The target was PncC, a bacterial nicotinamide-nucleotide amidohydrolase, which removes the amide group from nicotinamide mononucleotide. The binder was a nanobody (VHH) of 124 residues. Numbering ran sequentially along each chain as shown, not by an antibody scheme.

Target sequence: MKSLVPKIADALLARRWTLATAESCTGGMIGAALTDLSGSSAWYLGGVIAYANSVKMKLLHVLEATLDAHGAVSPETARAMAQGIAQAVGADCAIAVTGIAGPTGGTPEKPVGLVYIATTTPTGINVQAYHFDGSRAAIRSTATRAACQQLLDHLHSPPATT

Starting nanobody: QVQLQESGGGLVQAGGSLRLSCTVSGRLDDDDDLGWFRQAAGKGREFVAAMEWDGDATYHTDSVKGRFTISKDSAKNTMYLQMNSLKPEDTAVYYCAHGEFVPRRSDPEEYDNWGQGTQVTVSS

The two are predicted to dock like this:
């Protein structure tokens, strides 16, 4: 984390891009990690902790139909959360995280440790599924690191060749 | 290529302590994860502890929590496992392991590089 956030900051500042976050299972940990770097107000706009589905719908414009069809822990919901926060605050980039930190709340189809992370930039959107292990604290901490790493990889990806 | 070498194993009485070292040859990146596993005779490799190389995050299996402490010396590219209150059940070959970002730290298949192992024997 200590080295990831400065790299994200450099990549965003080089492009004059801004970032926002939509967090569920991480509970604000991504925003805390990003703002721990001095000067983060130059590129980080803010975020929403969308822990309840009603907050996902009201503040991030996640459709009820999406939640009914796919659940809160799904690639579709992660994508909608990322698009929603970027639109809501006018950010160029977004990170969204939704998943099951445990120790309860898992099913055989969606076990404890399943986390979807969506990142969006002006070049596109990436959604990935992760299966973390360990305690609730470990899953949340690892998801925070994975979200930042996924954004950095997205920022470093070359644009599609035309 | 990253290479790992364990040291510090040996014979110790129950209730005693040992400190294992894992020295890493090659460059460790900020995203690297290091872990300790152990293998008792006739068993598979069992997760013991892990850490993120950049930062302070550490992870321990429940059976060693409070007794074992993972730490590092970044200047020496060395990870340590301080093992206190040792029990005969802790007898095993201890391995250090390395991977580039390991989301499932208890899964040995997630790690790319392994040391040769060091024997720890705890007598009753």
């Amino acid at each position: 984390m200590k080295s990831l956030v400065p790299k994200i900051a450099d990549a965003l500042l080089a492009r004059r891009w801004t970032l926002a976050t939509a967090e569920s299972c991480t509970g604000g940990m991504i925003g805390a990690a990003l703002t721990d770097l001095s000067g983060s107000s130059a590129w980080y706009l803010g975020g929403v902790i969308a822990y309840a589905n009603s907050v996902k719908m009201k503040l991030l414009h996640v459709l009820e139909a999406t939640l009914d069809a796919h659940g809160a822990v799904s690639p579709e919901t992660a994508r909608a959360m990322a698009q929603g926060i970027a639109q809501a605050v006018g950010a160029d980039c977004a990170i969204a995280v939704t998943g099951i930190a445990g120790p309860t709340g898992g099913t055989p189809e969606k076990p404890v440790g399943l986390v979807y992370i969506a990142t969006t930039t002006p070049t596109g959107i990436n959604v990935q599924a992760y299966h973390f292990d360990g305690s609730r604290a470990a899953i949340r901490s690892t998801a925070t690191r994975a979200a930042c790493q996924q954004l950095l990889d997205h920022l470093h990806s070359p644009p599609a060749t035309t | 290529q990253v290479q790992l070498q364990e040291s510090g194993g040996g014979l110790v009485q129950a209730g005693g302590s040992l400190r294992l070292s894992c020295t890493v040859s090659g460059r460790l990146d900020d995203d690297d994860d290091l872990g300790w596993f152990r293998q008792a005779a006739g068993k598979g490799r069992e997760f013991v502890a892990a850490m993120e190389w950049d930062g302070d995050a550490t992870y321990h299996t429940d059976s060693v929590k409070g007794r074992f402490t993972i730490s590092k010396d970044s200047a020496k590219n060395t990870m340590y496992l301080q093992m206190n209150s040792l029990k005969p059940e802790d007898t095993a070959v201890y391995y250090c392991a390395h991977g580039e970002f390991v989301p499932r730290r208890s899964d040995p298949e997630e790690y790319d590089n392994w040391g040769q192992g060091t024997q720890v024997t705890v007598s009753s």

The site combined the target's N-terminal stretch (Met1 to Leu4), a strand and loop running from Tyr130 to Ser135, and a helical face from Ala137 to Gln149. It offered positive charge at Lys2 and Arg145, negative charge at Asp133, and small or greasy patches at Leu4, Phe132 and Ala138. The starting nanobody met the N-terminal stretch and Arg145 largely with acidic residues of CDR1 and CDR2, while its CDR3 lay along Phe132, Asp133 and the helix. All structures and binding outcomes described here were computed, not measured, and experiments might disagree.

Each mutant was built on the incumbent, the best design up to that point.

## Mutant 1: Asp30Asn and Asp54Ser

Binding of PncC by the nanobody carrying Asp30Asn and Asp54Ser was predicted to deteriorate, so the incumbent stayed. In the incumbent, Asp30 (CDR1) hydrogen-bonded to Ser3 of the target and formed a salt bridge with its Lys7. Asp54 (CDR2) hydrogen-bonded to the side chain and backbone of the same Ser3. Neither new residue was placed reliably by the model. Both mutations removed a negative charge near a basic part of the target, a plausible reason for the loss, though their effects could not be separated.

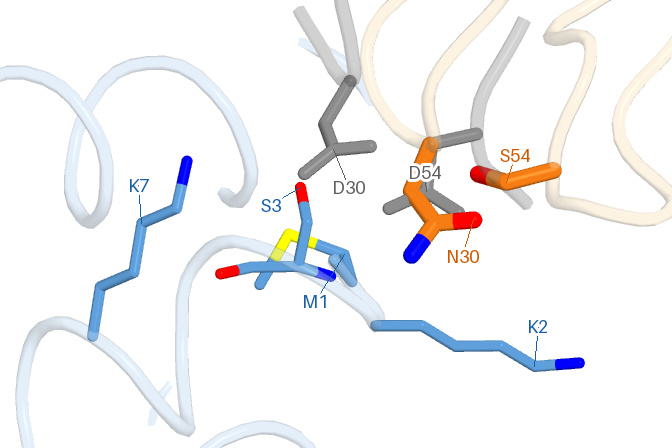
Close-up of Asp30Asn and Asp54Ser near target residues Met1, Lys2, Ser3 and Lys7, with the old side chains gray, the new ones orange and the target's residues blue. The close-ups each come from a single predicted structure, whose polar contacts are dashed; only those that persist from model to model count as bonds in the text.

## Mutant 2: Phe101Trp

The predicted change in binding for Phe101Trp was a decrease, and the incumbent was kept. Phe101, in CDR3, had packed against the target's Thr142, Arg145 and Ala146 on the helical face. The position of Trp101 was left unresolved, so its contacts were unknown. Tryptophan is larger than phenylalanine, and the extra bulk may have been hard to accommodate there.

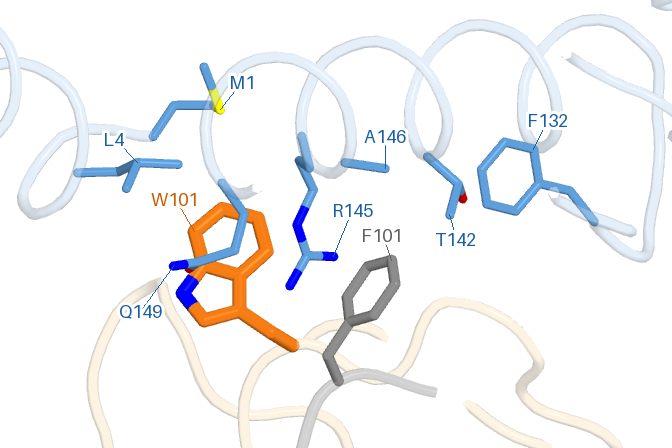
Close-up of Phe101Trp near target residues Met1, Leu4, Phe132, Thr142, Arg145, Ala146 and Gln149.

## Mutant 3: Asp30Ser and Phe101Leu

The modelled expectation was that Asp30Ser and Phe101Leu together weakened binding, and neither was carried forward. Asp30 again stood to lose its salt bridge with the target's Lys7, and Phe101 its packing on Thr142, Arg145 and Ala146. No dependable placement emerged for Ser30 or Leu101. Serine is polar but uncharged, so it could not have replaced the salt bridge. Whether Leu101 helped or harmed could not be told from this pair.

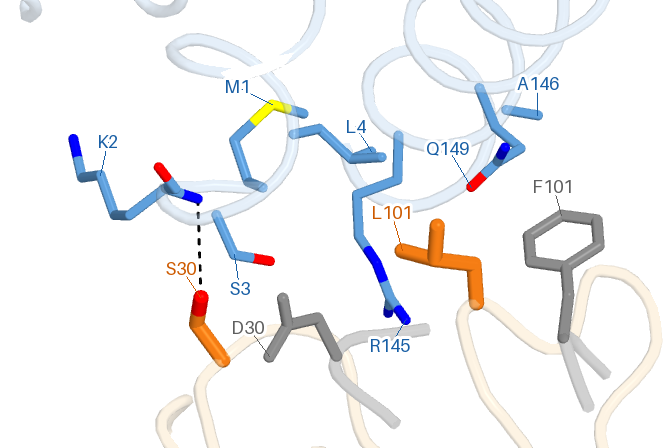
Close-up of Asp30Ser and Phe101Leu near target residues Met1, Lys2, Ser3, Leu4, Arg145, Ala146 and Gln149.

## Mutant 4: Arg105Leu

The nanobody with Arg105Leu was predicted to underperform the incumbent, which therefore remained in place. Arg105 (CDR3) hydrogen-bonded through its backbone to the target's Asp133 and through its side chain to Thr142, but it also sat close to Arg145, a like charge. Leu105 was not confidently positioned. Leucine would relieve the repulsion but cannot make the side-chain hydrogen bond; in this background, that loss may have mattered more.

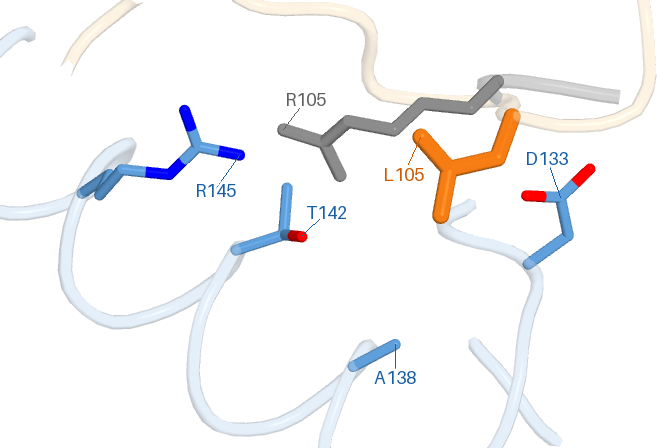
Close-up of Arg105Leu near target residues Asp133, Ala138, Thr142 and Arg145.

## Mutant 5: Glu52Asp and Asp107Glu

For Glu52Asp combined with Asp107Glu, the computed binding call was a loss, and the incumbent was unchanged. Glu52 (CDR2) had packed on the target's Arg145 and formed a salt bridge with it, whereas Asp107 (CDR3) made only marginal contact with Asp133. The model gave no reliable view of either replacement. Aspartate keeps the charge of glutamate on a shorter side chain, so a weaker reach to Arg145 was one possible cause; the part played by Glu107 remained unknown.

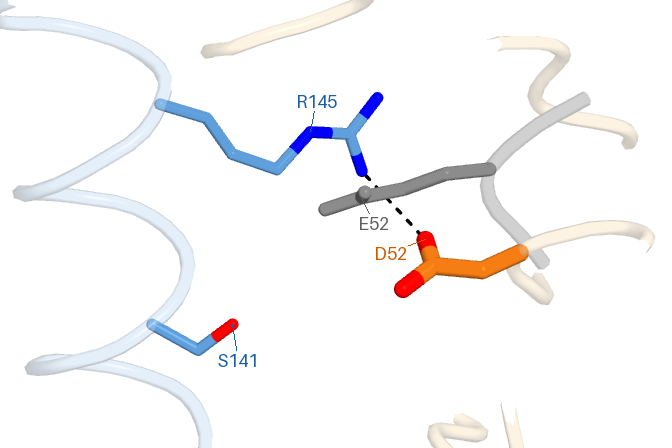
Close-up of Glu52Asp near target residues Ser141 and Arg145.

## Mutant 6: Phe101Ile

The mutant evaluated here carried Phe101Ile, and it was predicted to be a tighter binder of PncC than the incumbent. It became the new incumbent. The phenylalanine had packed on the target's Thr142, Arg145 and Ala146; Ile101 kept Arg145 and Ala146 and exchanged Thr142 for Gln149. In CDR1, Asp29 gained a hydrogen bond to Ser3, while Asp31 lost its backbone hydrogen bond to Arg145. A smaller, non-aromatic side chain may have suited this part of the helix better.

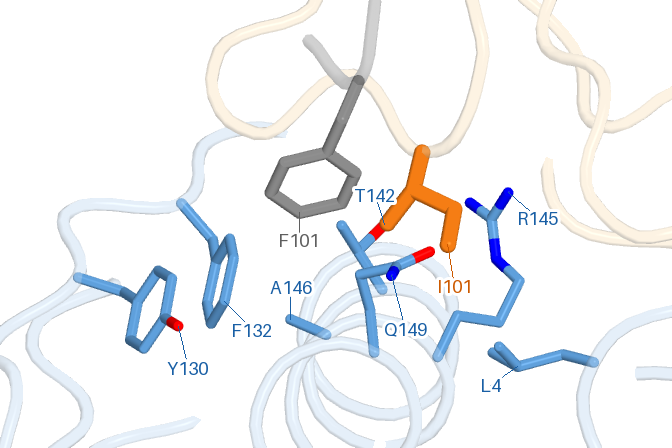
Close-up of Phe101Ile near target residues Leu4, Tyr130, Phe132, Thr142, Arg145, Ala146 and Gln149.

## Mutant 7: Asp31Thr and Glu100Arg

Binding with Asp31Thr and Glu100Arg in place was predicted to improve by a large margin, and both mutations entered the incumbent. Asp31 (CDR1) had hydrogen-bonded to the target's Ser3 and to the backbone of Met1 while packing on Leu4; Thr31 retained only the Leu4 packing. Glu100 (CDR3) had no steady partner, whereas Arg100 hydrogen-bonded to Gln149. Asp30 gained a hydrogen bond to Ser3, but the one from Asp29 disappeared, as did a salt bridge between Asp54 and Lys2. The new bond to Gln149 was a likely contributor, although the pair left the credit undivided.

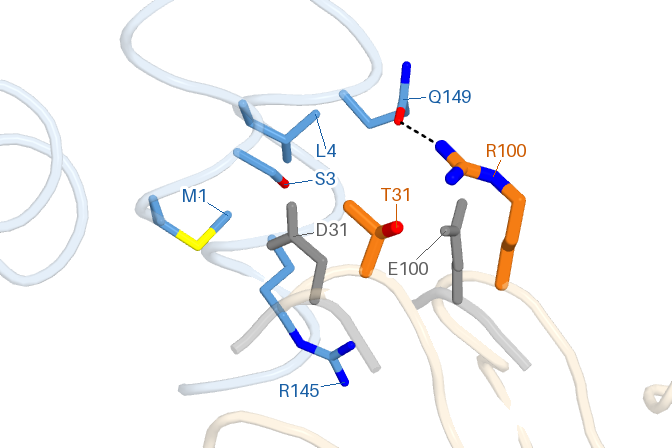
Close-up of Asp31Thr and Glu100Arg near target residues Met1, Ser3, Leu4, Arg145 and Gln149.

## Mutant 8: Ala57Phe

The predicted effect of Ala57Phe on binding was a decrease, and the incumbent retained Ala57. This CDR2 residue had rested on the target's Ala138. Phe57 packed instead on the neighboring Ala137 and Ser141. The large ring probably could not occupy the place held by the small methyl group, and its new contacts did not make up for the change.

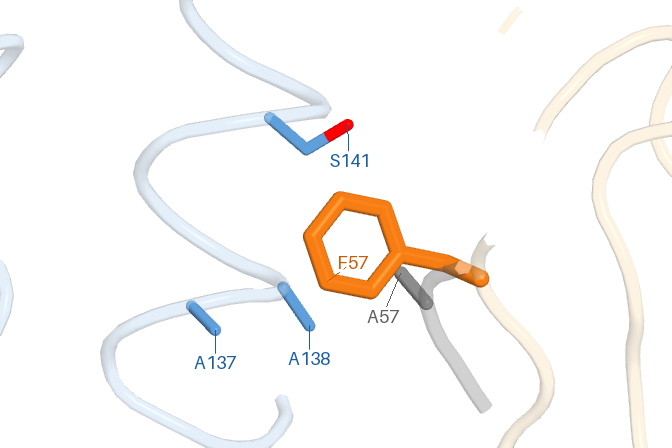
Close-up of Ala57Phe near target residues Ala137, Ala138 and Ser141.

## Mutant 9: Arg104Met and Ser106Phe

The model's verdict was that Arg104Met and Ser106Phe, taken together, weakened binding severely; the incumbent stood. Arg104 (CDR3) had packed on the target's His131, and Met104 packed on both His131 and Asp133. Ser106 had hydrogen-bonded to Asp133 through backbone and side chain alike. Phe106 kept the backbone bond but otherwise packed on Asp133 and Gly134. In CDR2, Tyr59 moved from Gly134 to Ala138, and Ala57 lost its contact there. Replacing a polar hydroxyl with a greasy ring beside a charged aspartate was a probable cost, though the share due to Met104 was unclear.

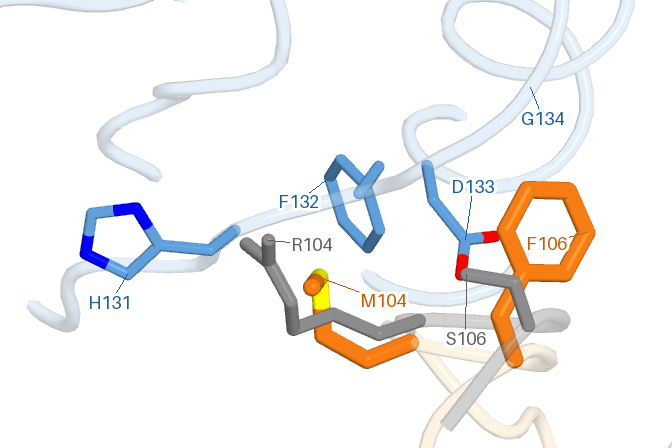
Close-up of Arg104Met and Ser106Phe near target residues His131, Phe132, Asp133 and Gly134.

## Mutant 10: Arg105His

The nanobody with Arg105His was predicted to fall short of the incumbent, and Arg105 was retained. His105 kept the backbone hydrogen bond to the target's Asp133 and added a side-chain bond to the same residue, but gave up the one to Thr142. The nearby like charge of Arg145 was no longer flagged as a problem. Elsewhere, Asp29 gained a hydrogen bond to Ser3, and Tyr59 replaced Ala57 against Ala138. These mixed changes did not clearly explain the loss.

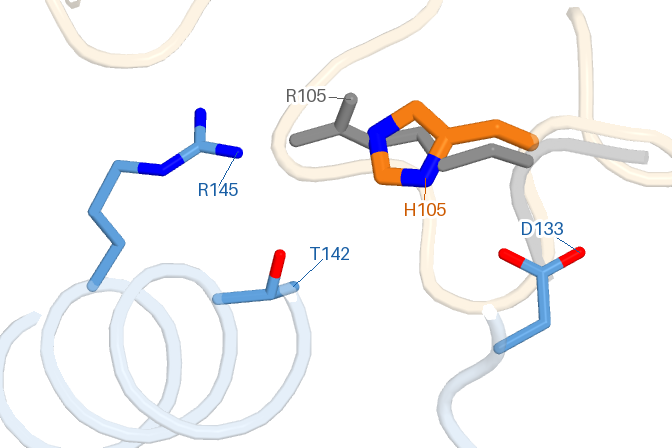
Close-up of Arg105His near target residues Asp133, Thr142 and Arg145.

## Mutant 11: Ala57Val

The computed call for Ala57Val was a gain in binding, and the mutation was carried forward. Both Ala57 and Val57 packed on the target's Ala138, with no other contact change. Valine offers somewhat more nonpolar surface than alanine, which may have filled the space beside Ala138 more fully.

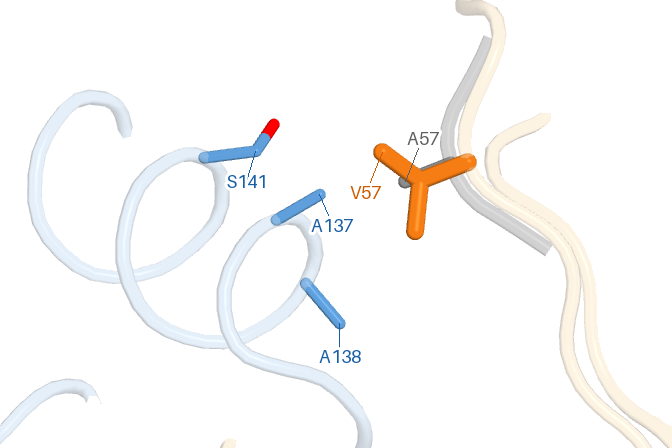
Close-up of Ala57Val near target residues Ala137, Ala138 and Ser141.

## Mutant 12: Asp30Glu and Pro103Phe

The mutant under evaluation combined Asp30Glu with Pro103Phe and was predicted to bind PncC about as tightly as the incumbent, which was retained. Asp30 had packed on the target's Met1 and hydrogen-bonded to Ser3 and to the backbones of Lys2 and Ser3. Glu30 packed more broadly, over Met1, Lys2 and Ser3, and reached the backbones of Ser3 and Leu4. Phe103 (CDR3) added Tyr130 to the packing on Phe132 that proline had made, and kept the backbone pairing with Asp133. Asp29 gained a bond to Ser3, but Ile101 lost Ala146. The added contacts brought no predicted benefit, for reasons the model did not reveal.

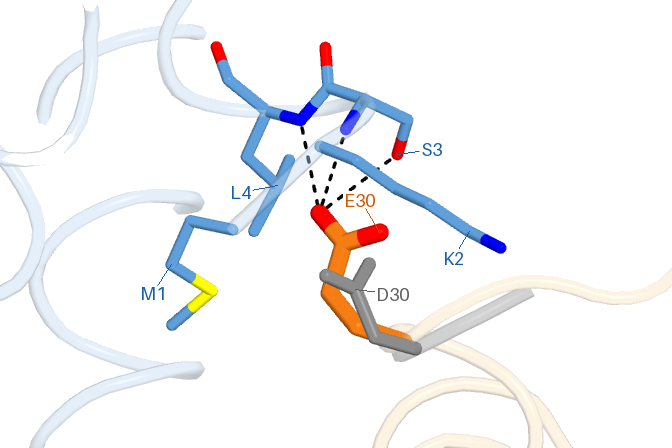
Close-up of Asp30Glu near target residues Met1, Lys2, Ser3 and Leu4.

## Mutant 13: Pro103Tyr and Arg105Leu

Binding after Pro103Tyr and Arg105Leu was predicted to improve, and both mutations joined the incumbent. Pro103 had packed on the target's Phe132; Tyr103 packed on Tyr130 as well and preserved the backbone pairing with Asp133. Leu105 kept its backbone hydrogen bond to Asp133, losing the side-chain bond to Thr142 along with the like charge near Arg145. An aromatic side chain beside Tyr130 and Phe132 was a reasonable source of the gain, but the pair did not isolate it. Arg105Leu alone had been predicted to weaken the starting nanobody, a different background.

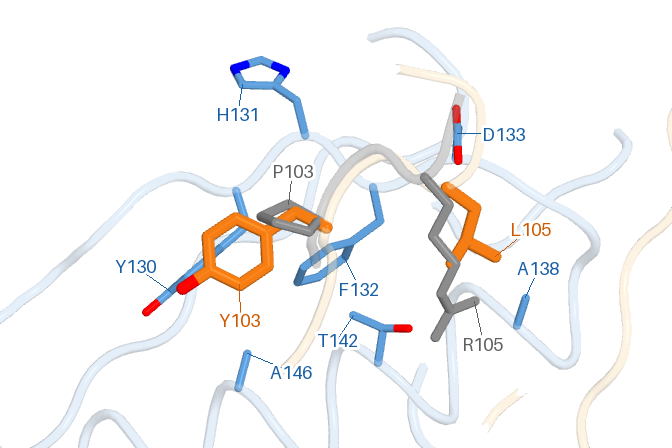
Close-up of Pro103Tyr and Arg105Leu near target residues Tyr130, His131, Phe132, Asp133, Ala138, Thr142 and Ala146.

## Mutant 14: Val57Ala

The predicted change in binding for Val57Ala was a decrease, and the incumbent kept Val57. Both side chains packed on the target's Ala138, so the list of contacts alone did not distinguish them. The smaller alanine probably covered less nonpolar surface, in keeping with the opposite exchange made earlier.

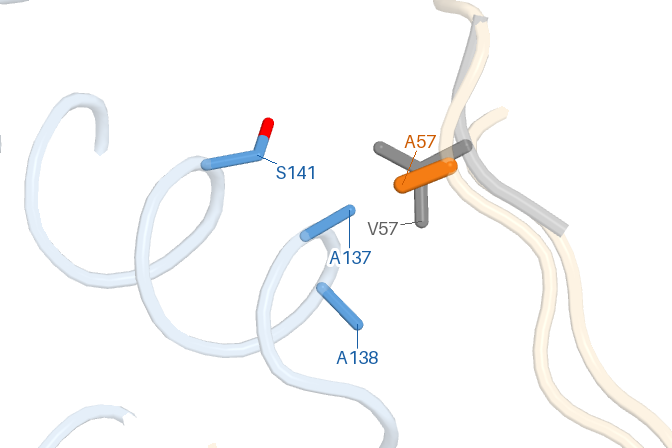
Close-up of Val57Ala near target residues Ala137, Ala138 and Ser141.

## Mutant 15: Asp30Tyr and Asp33Arg

Together, Asp30Tyr and Asp33Arg were expected to weaken binding greatly, and the incumbent was left unaltered. Tyr30 packed on the target's Ser3 and Leu4, but the side-chain hydrogen bonds of Asp30 to the N-terminal stretch were gone. Asp33 (CDR1) had formed a salt bridge with Arg145; Arg33 instead hydrogen-bonded to Thr142 and lay near Arg145. Contacts from Asp29 to Ser3, Thr31 to Leu4 and Arg100 to Gln149 were also lost, while Tyr103 gained Ala146. Exchanging an attraction to Arg145 for a repulsion was a likely part of the damage.

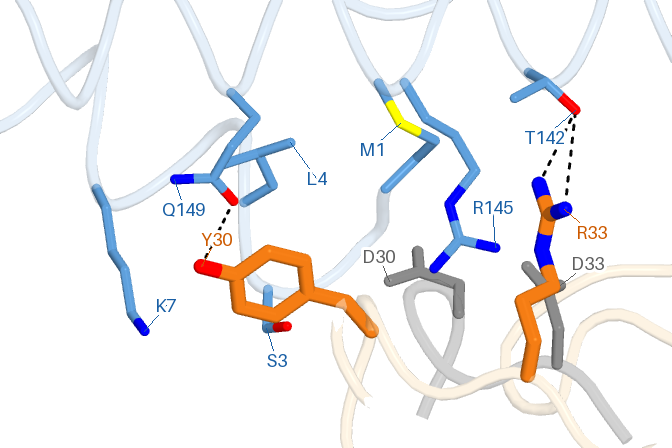
Close-up of Asp30Tyr and Asp33Arg near target residues Met1, Ser3, Leu4, Lys7, Thr142, Arg145 and Gln149.

## The final design

The best design carried Asp31Thr, Ala57Val, Glu100Arg, Phe101Ile, Pro103Tyr and Arg105Leu, and was predicted to bind far better than the starting nanobody.

Final nanobody: QVQLQESGGGLVQAGGSLRLSCTVSGRLDDTDDLGWFRQAAGKGREFVAAMEWDGDVTYHTDSVKGRFTISKDSAKNTMYLQMNSLKPEDTAVYYCAHGRIVYRLSDPEEYDNWGQGTQVTVSS

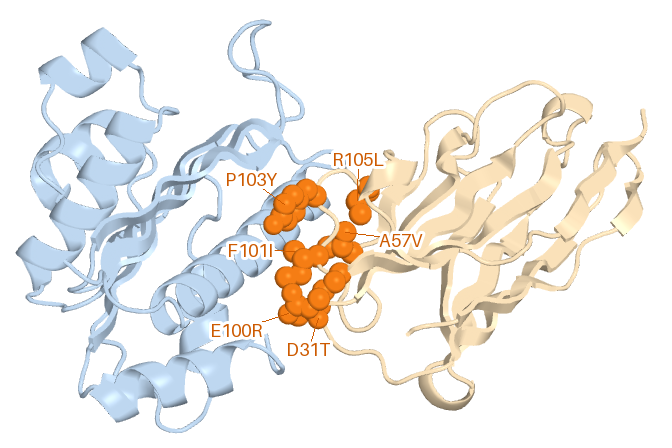
The whole final complex, with the target pale blue, the binder pale orange and the side chains that differ from the start shown as orange spheres.

## What this site wanted from a binder

The predictions favored acidic binder residues facing the target's Arg145 and N-terminal stretch. Asp33 and Glu52 both formed salt bridges with Arg145, and the mutants that altered them lost ground, though always alongside a second mutation. At position 30, every pair that removed the acid fell, while the pair containing glutamate held level.

Position 57, against Ala138, had the clearest size preference: valine was favored over alanine in both directions, and phenylalanine was too large. At position 101, isoleucine was favored over phenylalanine and tryptophan did worse; leucine was seen only with Asp30Ser, so it remained unsettled.

Arg100, able to reach Gln149, and Thr31, packed on Leu4, arrived together in a large predicted gain. Tyr103, beside Tyr130 and Phe132, came with Leu105, whose value appeared to depend on its background. Near Asp133, the predictions favored keeping Arg104 and the polar Ser106 over a greasy pair. What they advised against was positive charge at position 33 facing Arg145, oversized side chains at 57 and 101, and loss of the acids that met the target's basic residues.